Side-chain replacements in a nanobody against a DUF2188 domain-containing protein

The target is a DUF2188 domain-containing protein: MARKRYDVVYKLSVWTVTHAGSTVSTHSTKQYAIDAGVALAKANQPSQLIIHRSDGTIEDERTYGNDPFPPRG

The starting nanobody, numbered sequentially along its chain: EVQLVESGGGLVQAGGSLRLFCAASGFTVSDYIIAWLRQAPGKRREWVALIIQPGFIFYAKSVKDRFTISRDNAKNTVSLQMNSLKPEDTAIYFCAKWYADTRDGDDSWGQGTQVTVSS

The two are predicted to dock like this:
Amino acid sequence: MARKRYDVVYKLSVWTVTHAGSTVSTHSTKQYAIDAGVALAKANQPSQLIIHRSDGTIEDERTYGNDPFPPRG
Amino acid sequence: EVQLVESGGGLVQAGGSLRLFCAASGFTVSDYIIAWLRQAPGKRREWVALIIQPGFIFYAKSVKDRFTISRDNAKNTVSLQMNSLKPEDTAIYFCAKWYADTRDGDDSWGQGTQVTVSS
């Protein structure tokens, strides 16, 4: 997979953002973890964000394109 | 009528400090992901700092411990305190509003403010 990968997972009773299997941040709510995962994925395009349910199954997969800003010349 | 206006850029000597401001109108800064990004001549845009709900913050490794992002909800502004500036920090700095529930094309960003760090 050529895209940078971020995951939102529930592990050890907290919502966790991971990058390539390593913990980047932990959050008290799923939505806060999603916000963080989106921010990181959009900042580091091209990227993919995988959002998991609390049981570990995949809830959503998001793909972010090539450039968080359009080129300005 | 969403607008973001960056200010506070300028010329500063290496080792100096500068504070950038992002003034937002048409939306509440605390409801969105706010990013500072920069683009040096001939380089790709790179992120510098991110602030998200409820106030969680990320920094790029190249600026960690030197830059501090903060949010003033009463003034609806986000600022970037830049300390220990280096010539490689020279760039146009942009603030951006990103949706957490993203649709492509709904993100907003300002015109940028120039920061030039001389040795």
């Amino acid at each position: 997979m050529a895209r940078k990968r971020y995951d939102v997972v529930y592990k050890l009773s907290v919502w966790t953002v991971t990058h390539a299997g390593s913990t980047v941040s932990t959050h008290s709510t799923k939505q806060y973890a999603i916000d963080a995962g989106v921010a990181l994925a959009k900042a580091n395009q091209p990227s993919q964000l995988i959002i998991h349910r609390s049981d570990g199954t995949i809830e959503d997969e998001r793909t972010y394109g090539n450039d968080p800003f359009p080129p300005r010349g | 009528e969403v607008q973001l206006v960056e200010s506070g850029g300028g010329l500063v000597q290496a080792g100096g400090s500068l504070r950038l401001f992002c003034a937002a109108s048409g939306f509440t800064v605390s409801d969105y992901i706010i990013a500072w990004l920069r683009q040096a001549p001939g380089k790709r845009r790179e992120w510098v700092a991110l602030i998200i709900q409820p106030g969680f913050i990320f920094y790029a490794k190249s600026v960690k411990d030197r830059f501090t992002i903060s949010r003033d909800n009463a003034k609806n502004t986000v600022s970037l305190q830049m300390n220990s500036l280096k010539p490689e920090d020279t760039a146009i700095y942009f603030c951006a509003k990103w949706y957490a529930d993203t649709r492509d094309g709904d993100d907003s960003w300002g015109q940028g403010t120039q920061v030039t760090v001389s040795s």

All structures and outcomes described here come from computation, and none has been measured in an experiment.

The first design makes the replacement W98Y in the binder's CDR3, and it ranks worse than the start. Trp98 lies against Ala39, Lys42 and Ala43 on a target helix. With tyrosine, the complex cannot be modelled with confidence, so there are no new contacts to compare. The smaller ring may cover too little of the helix.

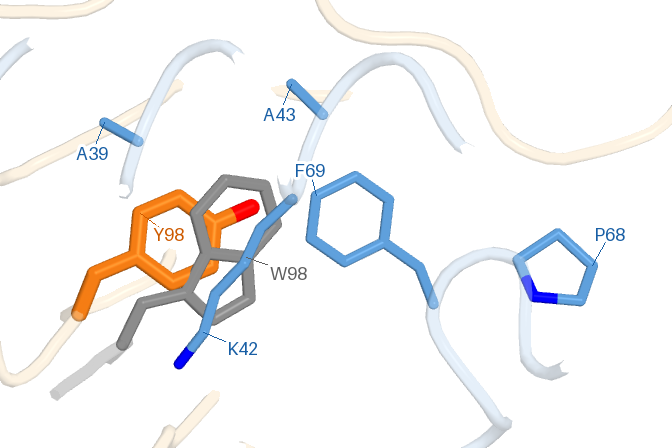
W98Y, with the old side chain in gray, the new one in orange and target residues, including Ala39, Lys42 and Ala43, in blue. Throughout, dashed lines are the polar contacts of just the one model drawn; a bond that most other predictions lack is treated as absent in the text.

With L50K/F56L in CDR2, the design comes out far behind in the prediction. The binder's Leu50 normally covers the target's Ala39 and Ala43, while its Phe56 meets the target's His27. The variant has no reliable placement. Burying a charged lysine against alanines is probably costly, though either replacement could contribute.

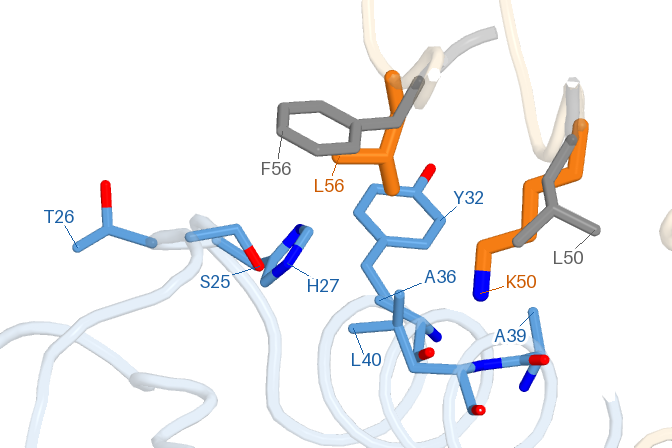
L50K/F56L laid onto the earlier design's pose, near target residues including His27, Ala36, Ala39 and Leu40.

Next comes P54F/W98Q, and the modelled interface deteriorates sharply. In the starting binder, Pro54 rests on the target's Tyr32. How the variant would sit is uncertain, but glutamine at 98 gives up the broad tryptophan ring, a plausible cause given how tyrosine fares there.

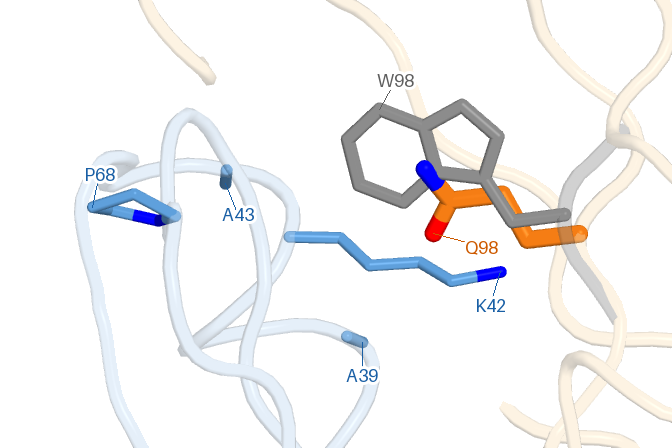
W98Q beside the target's Ala39, Lys42, Ala43 and Pro68.

D107W, in CDR3, decreases predicted affinity. The binder's Asp107 forms a salt bridge with the target's Lys42, whereas tryptophan leans on the target's Ala39 and Phe69. The nanobody shifts, and among other changes its Trp47 trades a hydrogen bond to the target's Asn44 for one to the backbone of neighbouring Ala43. The new hydrophobic contacts apparently do not repay the lost charge pair and the rearrangement.

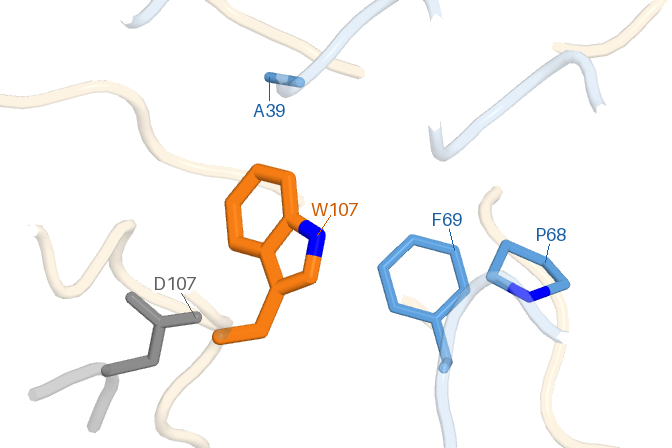
D107W with the target's Ala39, Pro68 and Phe69, the old binder laid onto the new pose.

P54F alone ranks about level with the start, which remains the best design so far. Phenylalanine sits against the target's Tyr32 as proline does, while the binder's Ala100 loses touch with the target's Asp35. An aromatic ring seems to add nothing overall here. The result also points to W98Q as the main liability in the earlier pair.

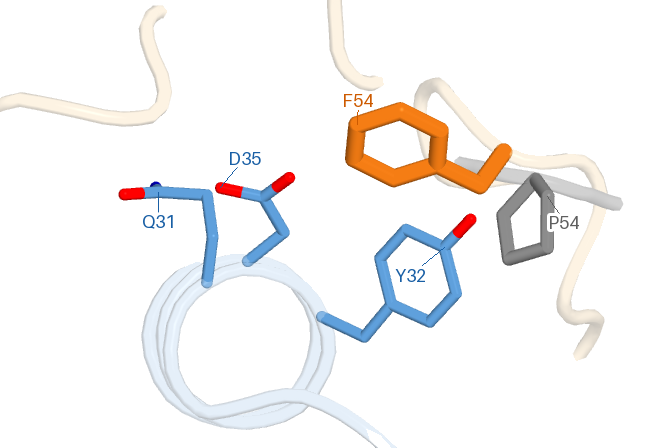
P54F next to the target's Gln31, Tyr32 and Asp35.

With Y99S in CDR3, the modelled interface improves. The binder's bulky Tyr99 only grazes the target's Val38 and Lys42, whereas Ser99 makes a backbone hydrogen bond to that lysine. A small side chain may let the main chain settle close enough to form the bond. This becomes the best design so far, and Y99S is carried forward.

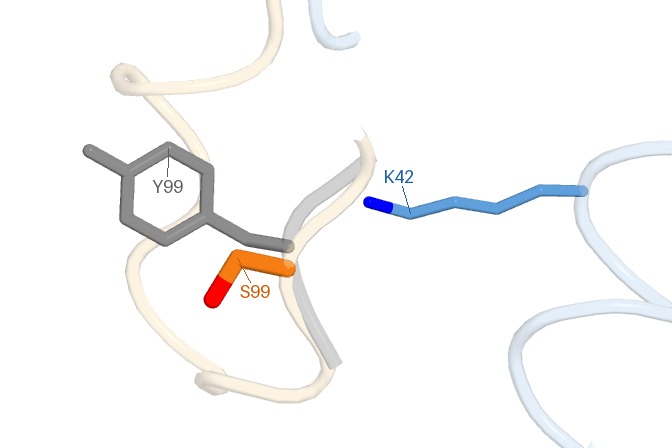
Y99S and the target's Lys42.

The design with F56Q comes out behind in the prediction. The binder's Phe56 lies against His27 on a target strand, but glutamine merely brushes that histidine and the adjacent Thr26. A flexible polar side chain seems a poor substitute for a flat ring beside the histidine.

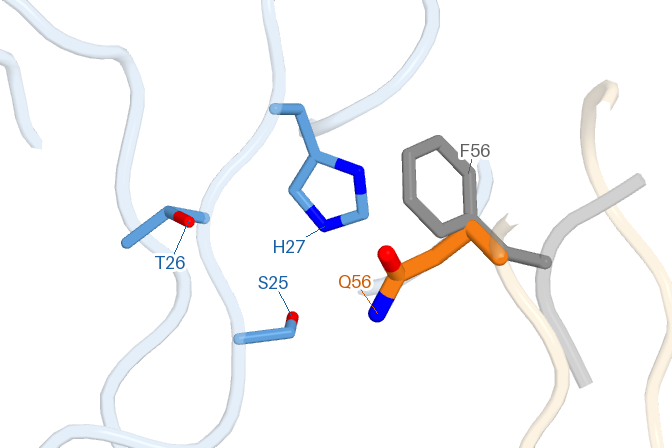
F56Q alongside the target's Ser25, Thr26 and His27.

Predicted affinity decreases greatly with F58L/S99E. The binder's Phe58, in CDR2, spans the target's strand and helix by touching Ser25, Ala36 and Leu40, of which leucine reaches only Leu40. Glu99 lacks the backbone hydrogen bond to the target's Lys42, despite its complementary charge, and the binder's Leu50 comes away from the target's Ala43. Both replaced positions lose interactions, so the blame cannot be assigned to just one.

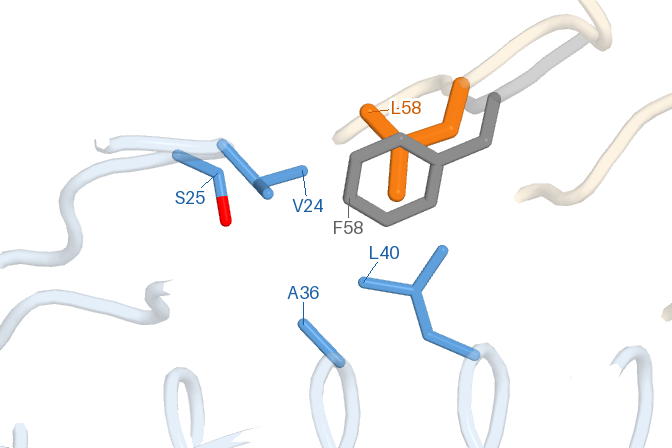
F58L among the target's Val24, Ser25, Ala36 and Leu40.

The CDR3 pair A100S/T102P ranks better. Like the alanine before it, Ser100 touches the target's Asp35 and makes a backbone hydrogen bond to the target's Arg62. It adds a hydrogen bond to that aspartate, a natural partner for a hydroxyl, and a contact with the target's Val38. Pro102 rests on Arg62 as threonine does and may stiffen the loop. Their separate contributions are unknown, and both join Y99S in the best design so far.

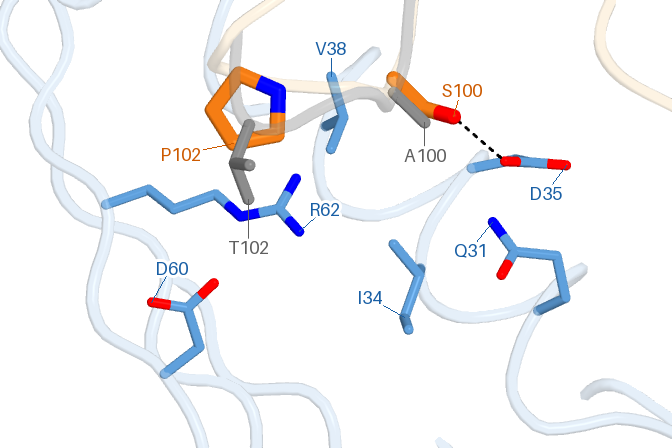
A100S/T102P with target residues including Asp35, Val38 and Arg62.

Under F58Q/P102Q, the modelled interface deteriorates. In the best design so far, Phe58 touches the target's Val24, Ser25, Ala36 and Leu40, and glutamine keeps only Leu40. Gln102 gives up proline's contact with the target's Arg62 and finds no lasting partner, while the bond from the binder's Trp47 to the target's Asn44 also goes. The losses at 58 resemble those with leucine, suggesting that the ring's reach matters, although neither design isolates it.

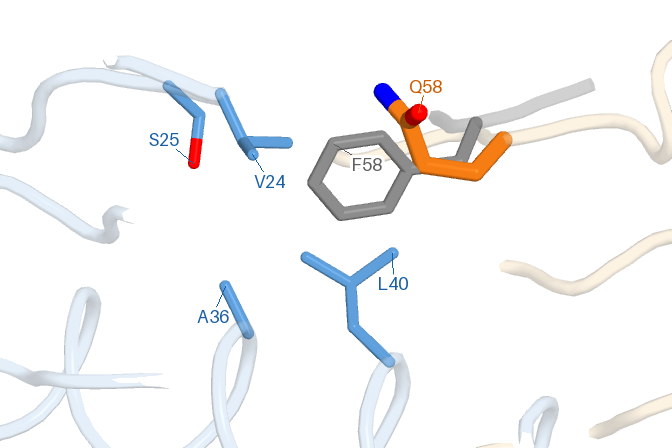
F58Q facing the target's Val24, Ser25, Ala36 and Leu40.

W98D puts the design far behind in the prediction, and no dependable model of the complex emerges. Aspartate might look like a partner for the target's Lys42, but it offers little surface to cover Ala39 and Ala43 on the same helix. Together with the tyrosine and glutamine designs, this suggests that binder position 98 needs a large, mostly nonpolar side chain.

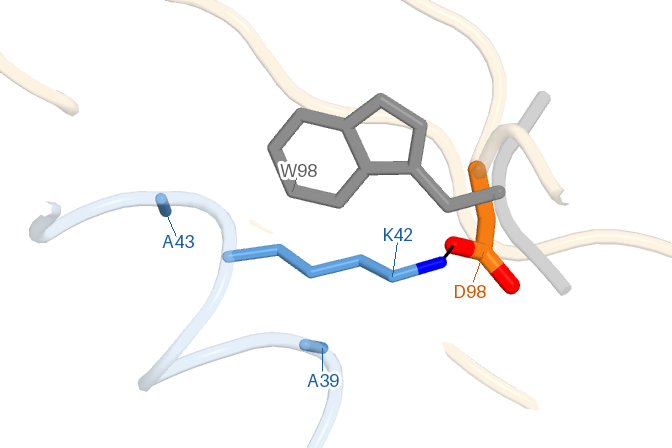
W98D with the target's Ala39, Lys42 and Ala43.

D101G leaves predicted affinity essentially unchanged. The binder's Asp101, in CDR3, has no persistent contact with the target, and glycine only skims the target's Arg62. The side chain seems to matter little at the interface, and the replacement is not kept.

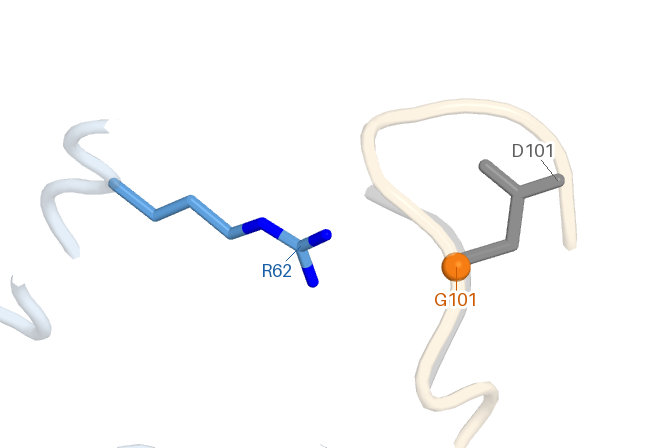
D101G near the target's Arg62.

On its own, F56L ranks worse. Phe56 in the best design so far touches the target's Ser25 and His27, and leucine retains only the histidine. A new contact between the binder's framework Leu37 and the target's Phe69 evidently does not compensate. Since both polar glutamine and nonpolar leucine fall short, the size and flatness of the ring probably count.

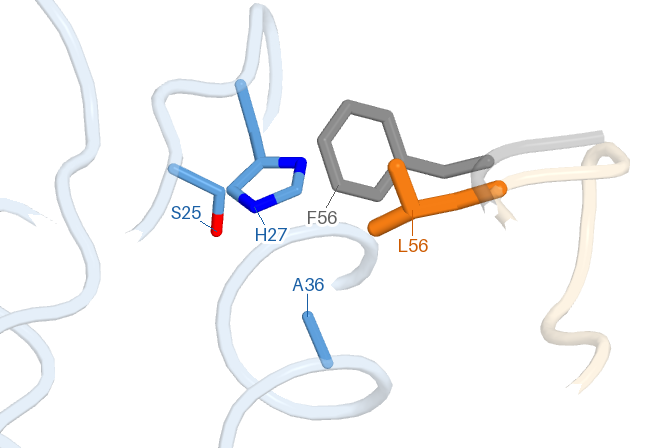
F56L beside the target's Ser25, His27 and Ala36.

With D106L in CDR3, predicted affinity decreases steeply. The binder's Asp106 has no stable partner on the target, and the variant cannot be placed with any certainty, so the contacts do not explain the result. The aspartate might help the loop hold its shape.

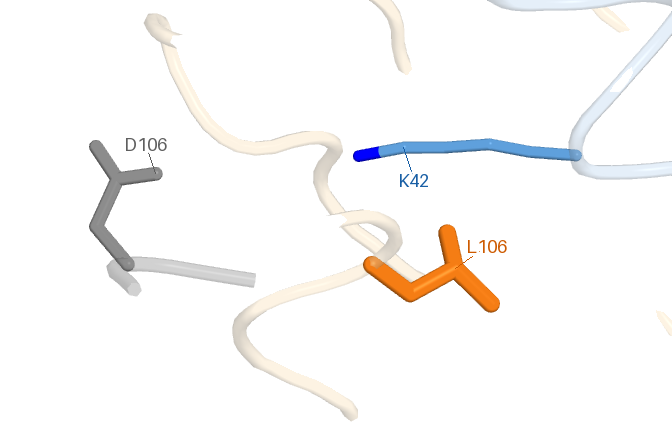
D106L laid onto the earlier design's pose, with the target's Lys42.

P102I/G105L comes out behind in the prediction. Where Pro102 touches only the target's Arg62, isoleucine also reaches the target's Ile51 and Glu61 and makes backbone hydrogen bonds to its Arg62 and Tyr64. Binder position 105 stays at the fringe of the interface. However, the nanobody shifts, and its Ser100 loses both the contact with the target's Val38 and the backbone bond to Arg62. Local gains may come at the expense of the neighbouring fit.

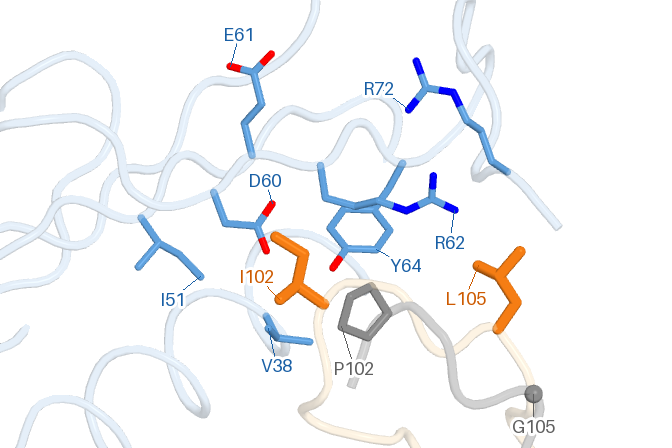
P102I/G105L among target residues including Ile51, Glu61, Arg62 and Tyr64.

Q53R/S99D ranks about the same as the best design so far and is not carried forward. In CDR2, Arg53 keeps glutamine's contact with the target's Tyr32 and adds a salt bridge to the target's Asp35. Asp99 preserves the backbone hydrogen bond to the target's Lys42, which fits the idea that short side chains permit it. The new salt bridge may be worth little, or the two replacements may offset each other.

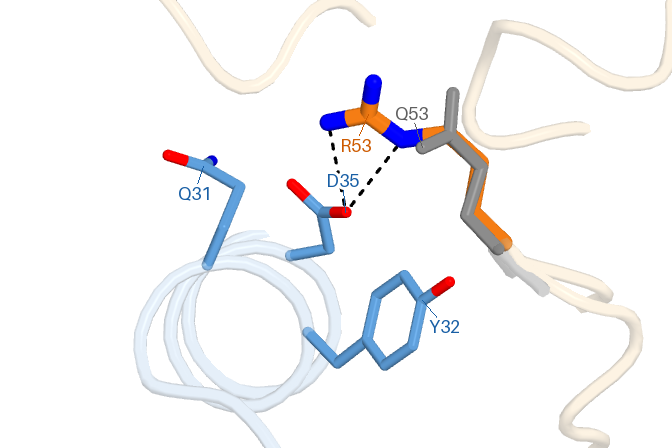
Q53R with the target's Gln31, Tyr32 and Asp35.

The modelled interface deteriorates with S100T/G105S. Thr100 still touches the target's Asp35 but lacks serine's hydrogen bonds to that residue and to the target's Arg62. The binder's Pro102 moves from Arg62 to the target's Ile34, Val38 and Ile51, while Ser105 makes no lasting contact. Threonine's extra methyl group may disturb the bonding geometry, though losing a flexible glycine could also alter the loop.

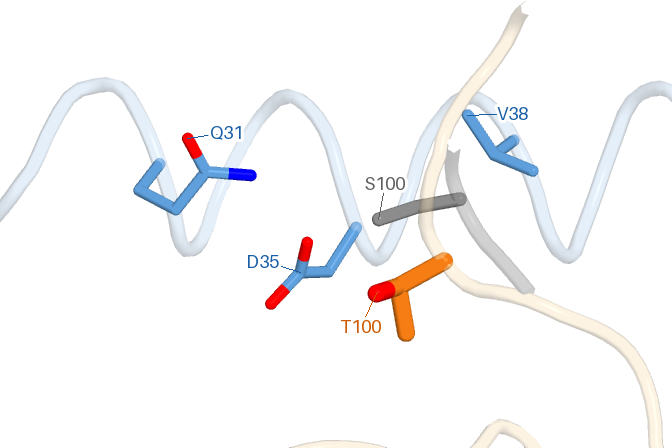
S100T next to the target's Gln31, Asp35 and Val38.

With P54S, the design comes out far ahead in the prediction, and the replacement is kept. Serine lies against the target's Tyr32 just as proline does. The visible gain is next door, where the binder's Gln53 leaves Tyr32 to rest on the target's Asp35 and hydrogen bond to it, while the binder's Ser100 loses its contact with the target's Val38. Phenylalanine also removes the proline but brings no benefit, so serine's small size or polarity may be what lets CDR2 settle differently.

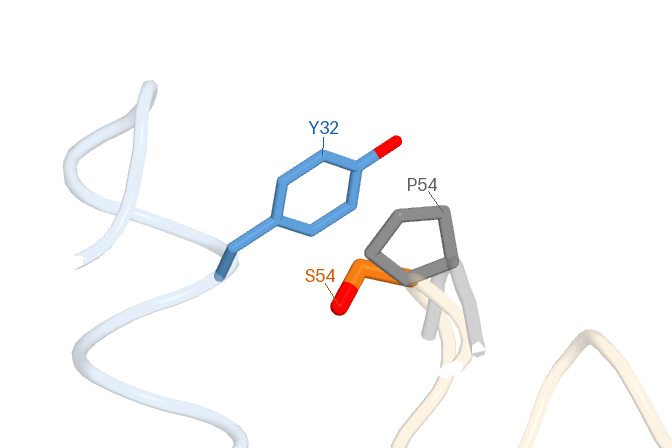
P54S and the target's Tyr32.

The best design overall carries P54S/Y99S/A100S/T102P and ranks far better than the start, with a confidently predicted interface: EVQLVESGGGLVQAGGSLRLFCAASGFTVSDYIIAWLRQAPGKRREWVALIIQSGFIFYAKSVKDRFTISRDNAKNTVSLQMNSLKPEDTAIYFCAKWSSDPRDGDDSWGQGTQVTVSS

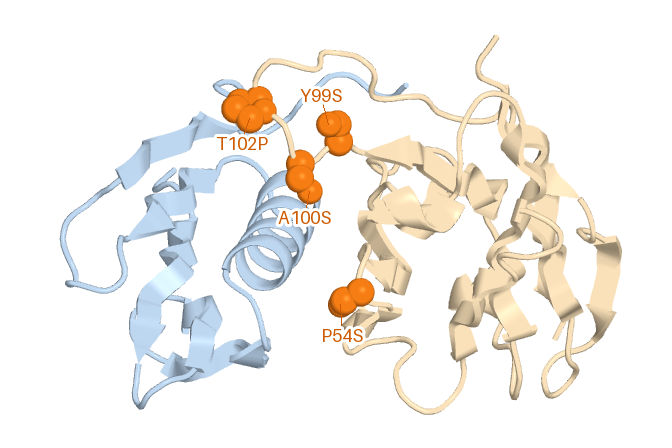
The whole final complex, with the target in pale blue, the binder in pale orange and the side chains that differ from the start as orange spheres.

The predictions favor a binder that covers the target's alanine-rich helix and the nearby strand with large nonpolar side chains. The clearest cases are the binder's Trp98, against the target's Lys42 and Ala43, and its Phe56, against the target's Ser25 and His27. The binder's Leu50 and Phe58 appear to serve the same purpose, though the evidence for them comes from paired replacements.

Around that core, the predictions favor polar partners for the target's charged residues. The target's Asp35 takes hydrogen bonds from the binder's Gln53 and Ser100, its Lys42 pairs with the binder's Asp107 and Ser99, and its Arg62 meets the binder's Ser100 and Pro102. Small side chains suit binder positions 54, 99 and 100, with serine at each in the best design.

The changes to avoid, by the same predictions, are shrinking the aromatic residues of the core, putting charge against the target's alanines, and replacing the binder's Asp106 or Asp107 with a hydrophobic residue. Extra contacts are no guarantee of a better modelled interface, especially when they displace existing hydrogen bonds or shift the whole nanobody.